# Designing a minibinder against a HIT domain protein

Target, a HIT domain-containing protein from a Patescibacteria bacterium: MNMVKNNFPDVCGCCRDYVLPEKQKTVYQWELCSVIIPKKPSVDRKDGGHLILFPHRHITKRSDLLPNEAIALMRSSMIVEQALYDVLLSLGIDLVNVNIGDYGNRKADEPFEKRHLHLHFYGRVRDDKNFSHKEYLCLPPKGSKYYDSIVPFSEKDRKLLRKRIEELDNERRFDFGKN

Starting binder, 94 residues: SDEEEELLEELEILERALSILLRNINEGASDRNIRNALTVILEGFDGIDEESRREMERFAQSEGELTEEDREELRRTIRRALRNVRREIRRRRQ

Structure prediction before any mutation:
Amino acid sequence: MNMVKNNFPDVCGCCRDYVLPEKQKTVYQWELCSVIIPKKPSVDRKDGGHLILFPHRHITKRSDLLPNEAIALMRSSMIVEQALYDVLLSLGIDLVNVNIGDYGNRKADEPFEKRHLHLHFYGRVRDDKNFSHKEYLCLPPKGSKYYDSIVPFSEKDRKLLRKRIEELDNERRFDFGKN
Amino acid sequence: SDEEEELLEELEILERALSILLRNINEGASDRNIRNALTVILEGFDGIDEESRREMERFAQSEGELTEEDREELRRTIRRALRNVRREIRRRRQ
Repeated sequence: MNMVKNNFPDVCGCCRDYVLPEKQKTVYQWELCSVIIPKKPSVDRKDGGHLILFPHRHITKRSDLLPNEAIALMRSSMIVEQALYDVLLSLGIDLVNVNIGDYGNRKADEPFEKRHLHLHFYGRVRDDKNFSHKEYLCLPPKGSKYYDSIVPFSEKDRKLLRKRIEELDNERRFDFGKN
Repeated sequence: SDEEEELLEELEILERALSILLRNINEGASDRNIRNALTVILEGFDGIDEESRREMERFAQSEGELTEEDREELRRTIRRALRNVRREIRRRRQ
């Protein structure tokens, strides 16, 4: 019997995070997308942190999004951005910008099942000692010692982010078309 | 004690958050960002003196445009809150 699969949790991290969410990793899960704390972040929590937002359906490019997915992803990205500003302020972290990016899949030579569309949220703080917020965030190659000391958002941070996302999710200005 | 260290740390975070908010207001932050900041600070900290807390709550819960007069009053409120928090930090460090 041939079944069409929409998710590949055995080989795709995003699919696994949707199908088998870890409580300590998942910040919030909407119907069509989730936001998580990567276990190996690219930006230290003290420097603005790193979150990943991804659609639940396994697709590789934004042009593959269905209209309802595109609306949901944009709405969720707006909420995640605001929650970062609000929560990091309450932690005394001087967040001045959020860099949001889809950089294409660096695994272009890997099978479709391993490549999943995701948006990175990189916080940028005023006095970042590694990357001036006035310059592009030029992350070192994989394997660099830079990544050895990077601390992800903590469990306390996750709870604050989740709570703020829930509050924002209920605000009228984010009611995007439930006419 | 561990409890006193935690309280001092919380006050130090509060001081930084208030300082950032004040600078953001001076740099032209939007009404929405100001109100979001007030809300999360008021929810997250007990260390704000009652007068300043009451005034900050009024601004956080207000509707409509924050006028330049409102912003100036809010700056004064935040400066007072900062003075009080900084005094308490110094007292606890003795």

The target site spans helical residues from Gln82 to Leu91 and Leu160 to Glu167, plus loop residues including Gly92 to Leu95, Arg126 and Arg173. The binder faces it with two helices. All structures and binding outcomes here are computed, not measured. Each variant is compared with the parent, the best design so far.

## 1. A17K

How does A17K stack up against the parent on binding?

Prediction: Far behind it. Binder Ala17, on helix 1, only grazes target Leu89 and Gly92. With lysine, no reliable pose emerges, suggesting that a long, charged side chain does not fit here.

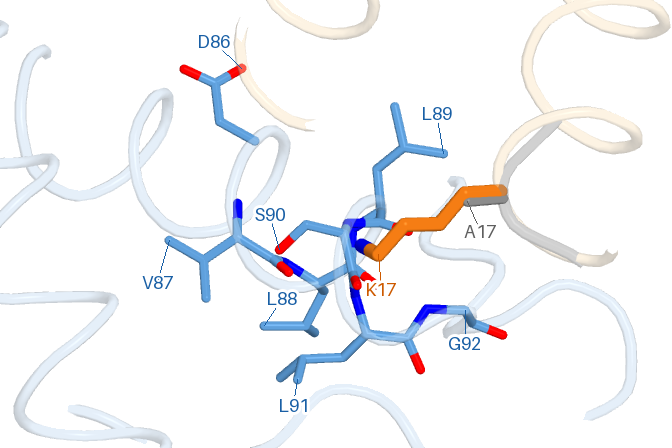
A17K overlaid on the parent's pose near target Leu89, Ser90 and Gly92, with the old side chain gray, the new orange and target residues blue. Each close-up shows one of several predicted models, with close polar atoms joined by dashes; a bond that most other predictions lack is treated as absent in the text.

## 2. I13V + N36H

Good or bad for binding: I13V + N36H?

Prediction: Bad. On helix 1, valine keeps isoleucine's contact with target Leu91. On helix 2, histidine keeps asparagine's hydrogen bond to target Arg164 but loses its packing on Asp86. Either edit could be responsible.

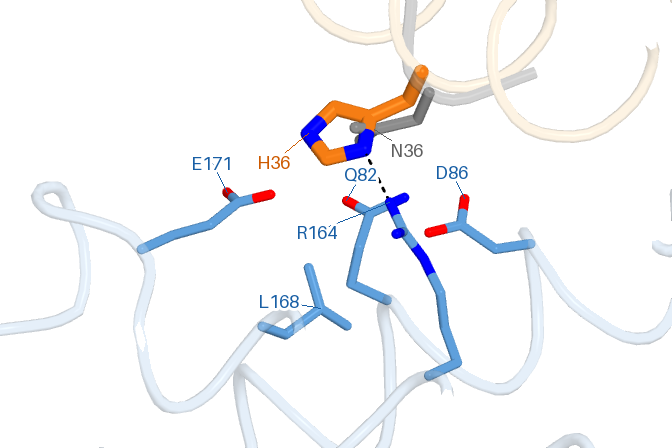
N36H with target Gln82, Asp86 and Arg164.

## 3. A17M + I20A

A17M + I20A: keep or toss?

Prediction: Toss; binding worsens greatly. The parent's Ile20 rests on target Leu89, Gly92 and Asp94. Alanine removes most of that side chain while methionine may crowd position 17, and the complex cannot be modelled with confidence.

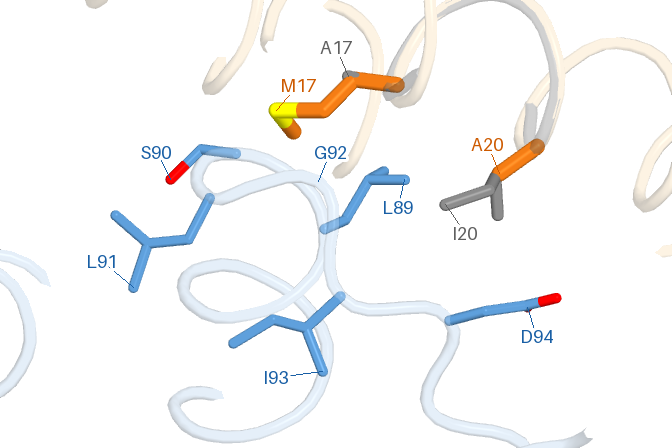
A17M + I20A overlaid on the parent's pose along target Leu89 to Asp94.

## 4. I20V + E43R

Could I20V + E43R cost the binder some grip?

Prediction: Yes, the grip loosens. The shorter Val20 no longer reaches target Gly92. On helix 2, Arg43 trades glutamate's salt bridge with target Lys163 for one with Glu167, but sits near the positive Lys163 and Arg164. Lost packing and repulsion may both contribute.

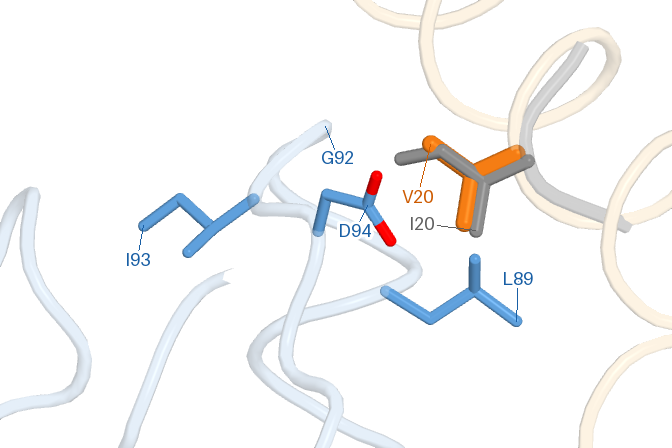
I20V with target Leu89, Gly92 and Asp94.

## 5. E43Q + F45N

Consider E43Q + F45N. Does it raise, lower or preserve binding?

Prediction: Raises it, making this the new parent. Glu43 pairs with target Lys163 but lies near the like-charged Glu167; neutral glutamine hydrogen-bonds to Glu167 instead. The binder's loop loses Phe45's packing on target Ser90, which binder Ala17 now touches. Relief of repulsion is plausible, though neither edit is tested alone.

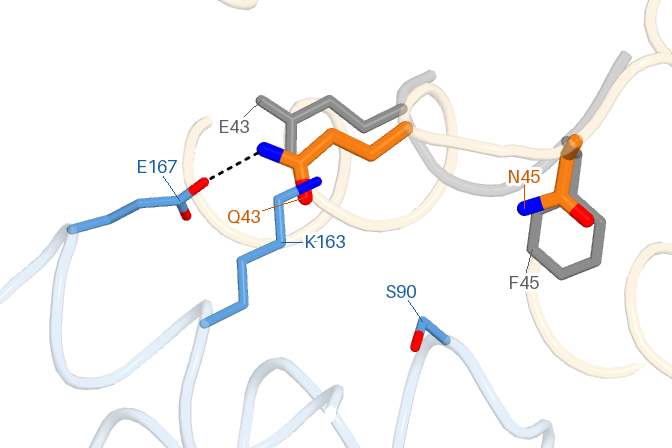
E43Q + F45N with target Ser90, Lys163 and Glu167.

## 6. A17Q + N33Y

Is A17Q + N33Y beneficial, detrimental or neutral?

Prediction: Detrimental. In place of alanine's packing on target Ser90, Gln17 hydrogen-bonds to the backbone of Leu89 and Ser90, but binder Ile20 loses target Gly92. On helix 2, Asn33 skims target Gln82, while tyrosine finds no lasting partner. The larger residue at 17 may disturb neighboring packing.

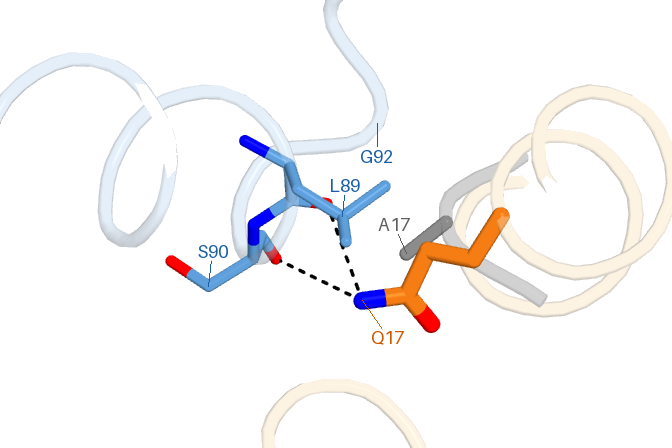
A17Q with target Leu89, Ser90 and Gly92.

## 7. A17L + I20M

Where does A17L + I20M stand against the parent?

Prediction: Far behind it. Ala17 and Ile20 lie against the target's Leu89 to Asp94 stretch, and their replacements yield no dependable pose. Both remain hydrophobic, so shape is the likelier problem. Every enlargement of Ala17 so far has accompanied a setback.

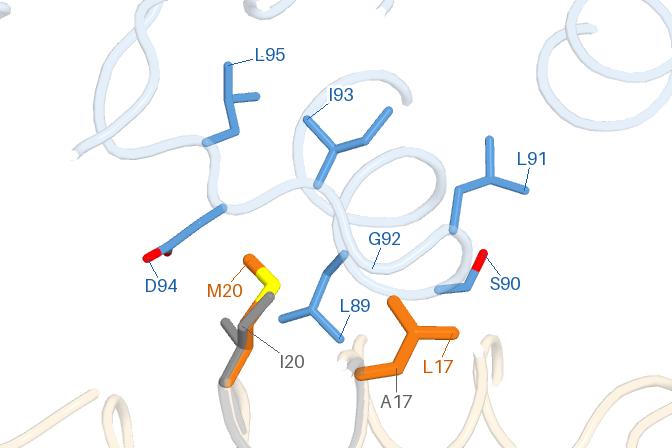
A17L + I20M overlaid on the parent's pose along target Leu89 to Leu95.

## 8. I13V + R16E

Is I13V + R16E good or bad for binding?

Prediction: Bad. Val13 still meets target Leu91, and Glu16 packs on target Gly92, which Arg16 only brushes. These contacts do not explain the decline, though I13V has now appeared in two losing variants.

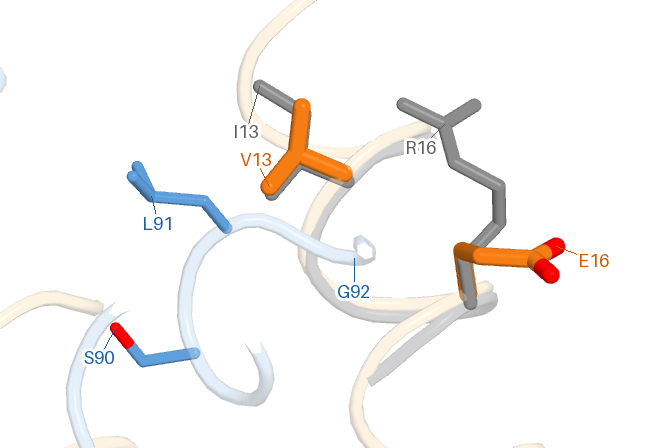
I13V + R16E with target Leu91 and Gly92.

## 9. N33D + N36S

Keep or toss N33D + N36S?

Prediction: Toss; binding worsens. Asp33, like asparagine, hardly reaches target Gln82. Ser36 keeps the hydrogen bond to target Arg164 and replaces packing on Asp86 with a second bond. That bond may not offset the lost packing or the added negative charge.

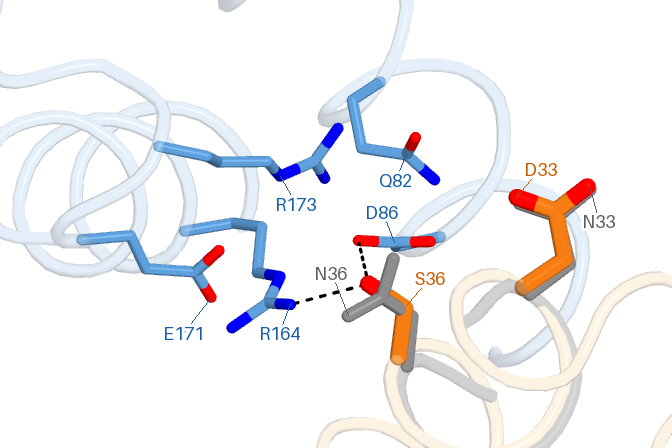
N33D + N36S with target Gln82, Asp86 and Arg164.

## 10. E27K + R32V

Could E27K + R32V weaken the binder's hold?

Prediction: Yes, sharply. On helix 1, lysine abolishes Glu27's salt bridge with target Arg126. On helix 2, Arg32 packs on target Arg173 despite their like charges, while valine scarcely reaches it. Both losses could matter.

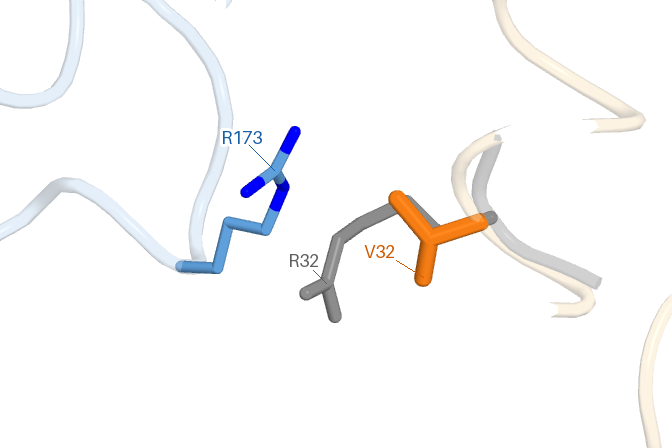
R32V with target Arg173.

## 11. N36H + Q43A

Does N36H + Q43A raise, lower or preserve binding?

Prediction: Lowers it. His36 keeps asparagine's contacts with target Asp86 and Arg164 and adds Gln82. Alanine cannot form Gln43's hydrogen bond to target Glu167. That is the visible loss, but N36H also features in an earlier decline.

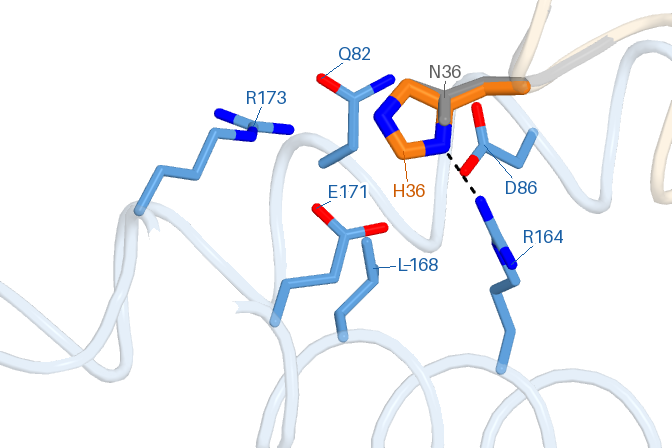
N36H with target Gln82, Asp86 and Arg164.

## 12. R16P + V40I

Choose one label for R16P + V40I: beneficial, detrimental or neutral.

Prediction: Strongly detrimental. Pro16 packs on target Gly92, and Ile40 keeps valine's contacts with target Asp86, Ser90 and Arg164. However, binder Ala17, Asn36 and Gln43 each lose a contact. Proline, lacking a backbone NH, may distort helix 1; isoleucine's extra bulk could also shift the fit.

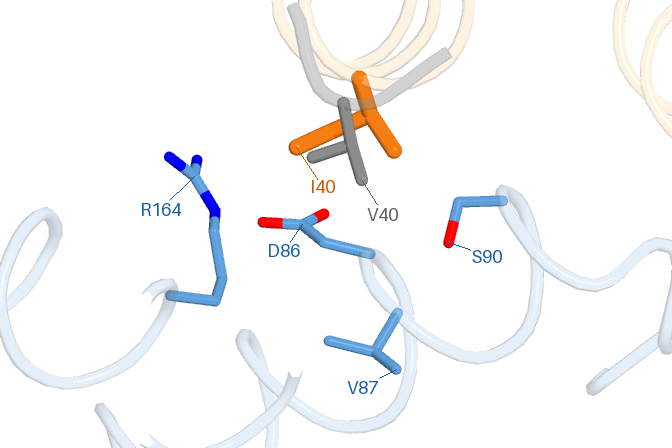
V40I with target Asp86, Ser90 and Arg164.

## 13. R23E

How does R23E compare with the parent?

Prediction: Far behind it. Arg23, on helix 1, forms a salt bridge with target Asp94 and packs on Arg126. Glutamate holds neither contact. Although it might seem to suit Arg126, the pairing with Asp94 appears to matter more.

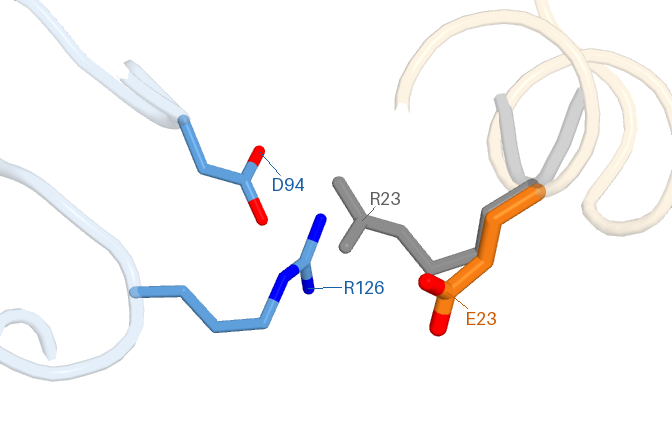
R23E with target Asp94 and Arg126.

## 14. N24R + I41L

Good or bad for binding: N24R + I41L?

Prediction: Good; this becomes the parent. On helix 1, Asn24 only skirts target Leu89 and Arg126, whereas the longer arginine hydrogen-bonds to the backbone of Leu95. Position 41, on helix 2, stays marginal, and binder Ala17 loses its packing on target Ser90. The new bond may explain the gain, but the edits are not separated.

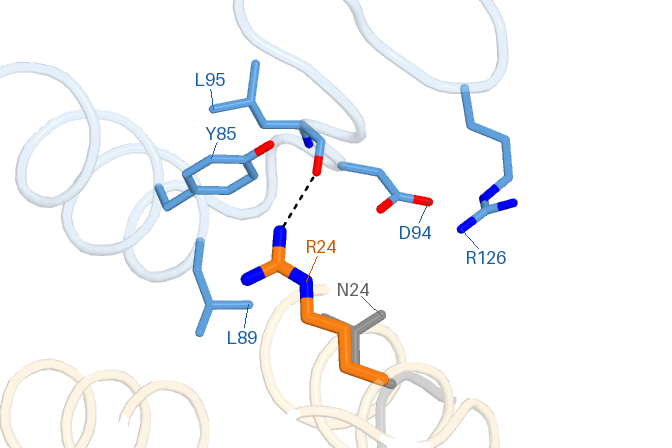
N24R with target Leu89, Leu95 and Arg126.

## 15. G44N

G44N: keep or toss?

Prediction: Keep; binding improves, giving a new parent. Gly44, on helix 2, has no stable target contact. Asparagine hydrogen-bonds to target Ser90 and packs on Ser90 and Leu160, apparently filling unused space. Binder Val40 loses target Ser90, but Arg16, Ala17 and Arg24 on helix 1 all gain packing.

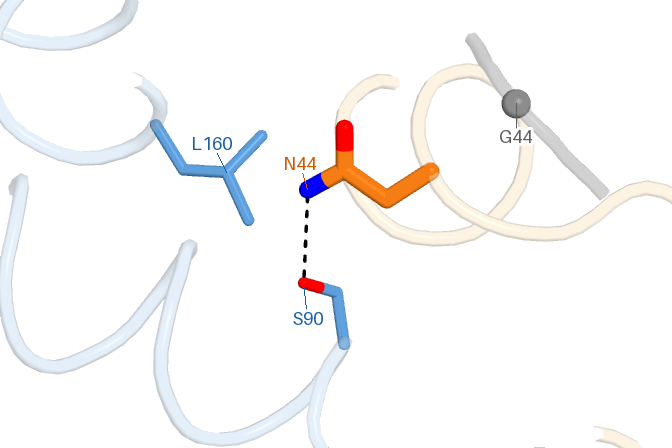
G44N with target Ser90 and Leu160.

## 16. I20Y + Q43L

Could I20Y + Q43L cost the binder some grip?

Prediction: Yes, the grip loosens. Tyr20 covers the same target residues as isoleucine, but binder Ala17 and Leu41 lose target Leu89, which binder Leu21 picks up. Leu43 cannot hydrogen-bond to target Glu167. Ring bulk and the missing bond are both plausible causes.

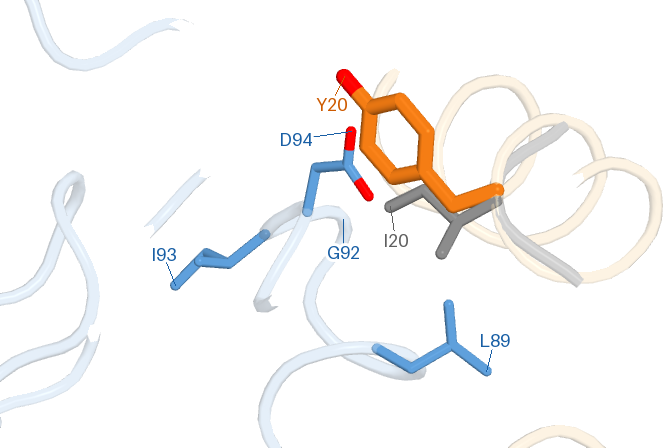
I20Y with target Leu89, Gly92, Ile93 and Asp94.

## What this target wants

The best design is variant 15, carrying N24R + I41L + E43Q + G44N + F45N. It is predicted to bind far better than the start, with a confidently modelled interface.

Final binder: SDEEEELLEELEILERALSILLRRINEGASDRNIRNALTVLLQNNDGIDEESRREMERFAQSEGELTEEDREELRRTIRRALRNVRREIRRRRQ

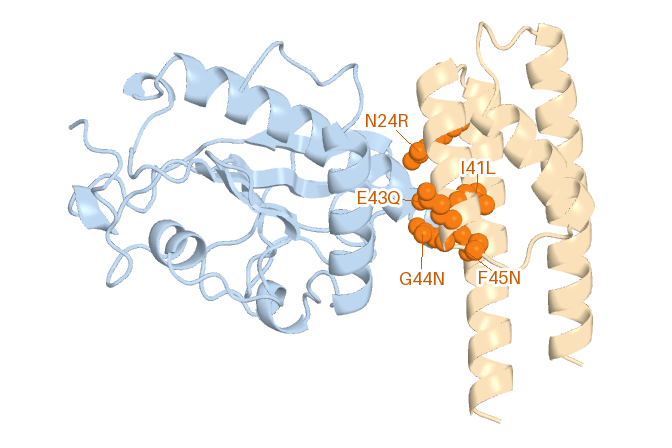
The final complex, target pale blue and binder pale orange, with side chains changed from the start as orange spheres.

On binder helix 1, the predictions favor a close hydrophobic fit: Ile13 on target Leu91, a small Ala17 against Leu89 and Ser90, and Ile20 across Leu89 to Asp94. Charged side chains extend this patch, with binder Arg23 pairing with target Asp94 and binder Glu27 with target Arg126. Binder Arg16 and Arg24 reach the target backbone at Gly92 and Leu95.

On helix 2 and the following loop, they favor neutral amides: binder Asn36 bonds to target Arg164, Gln43 to Glu167, and Asn44 and Asn45 to Ser90. Binder Arg32, Val40 and Leu41 add packing on target Arg173, Asp86 and Leu89, respectively.

The clearest things to avoid are bulk at binder position 17 and charge reversal at 23. Paired edits also argue, less directly, against replacing Ile13, Ile20 or Asn36, reversing the charge at 27, putting proline in helix 1, or making position 43 charged or nonpolar.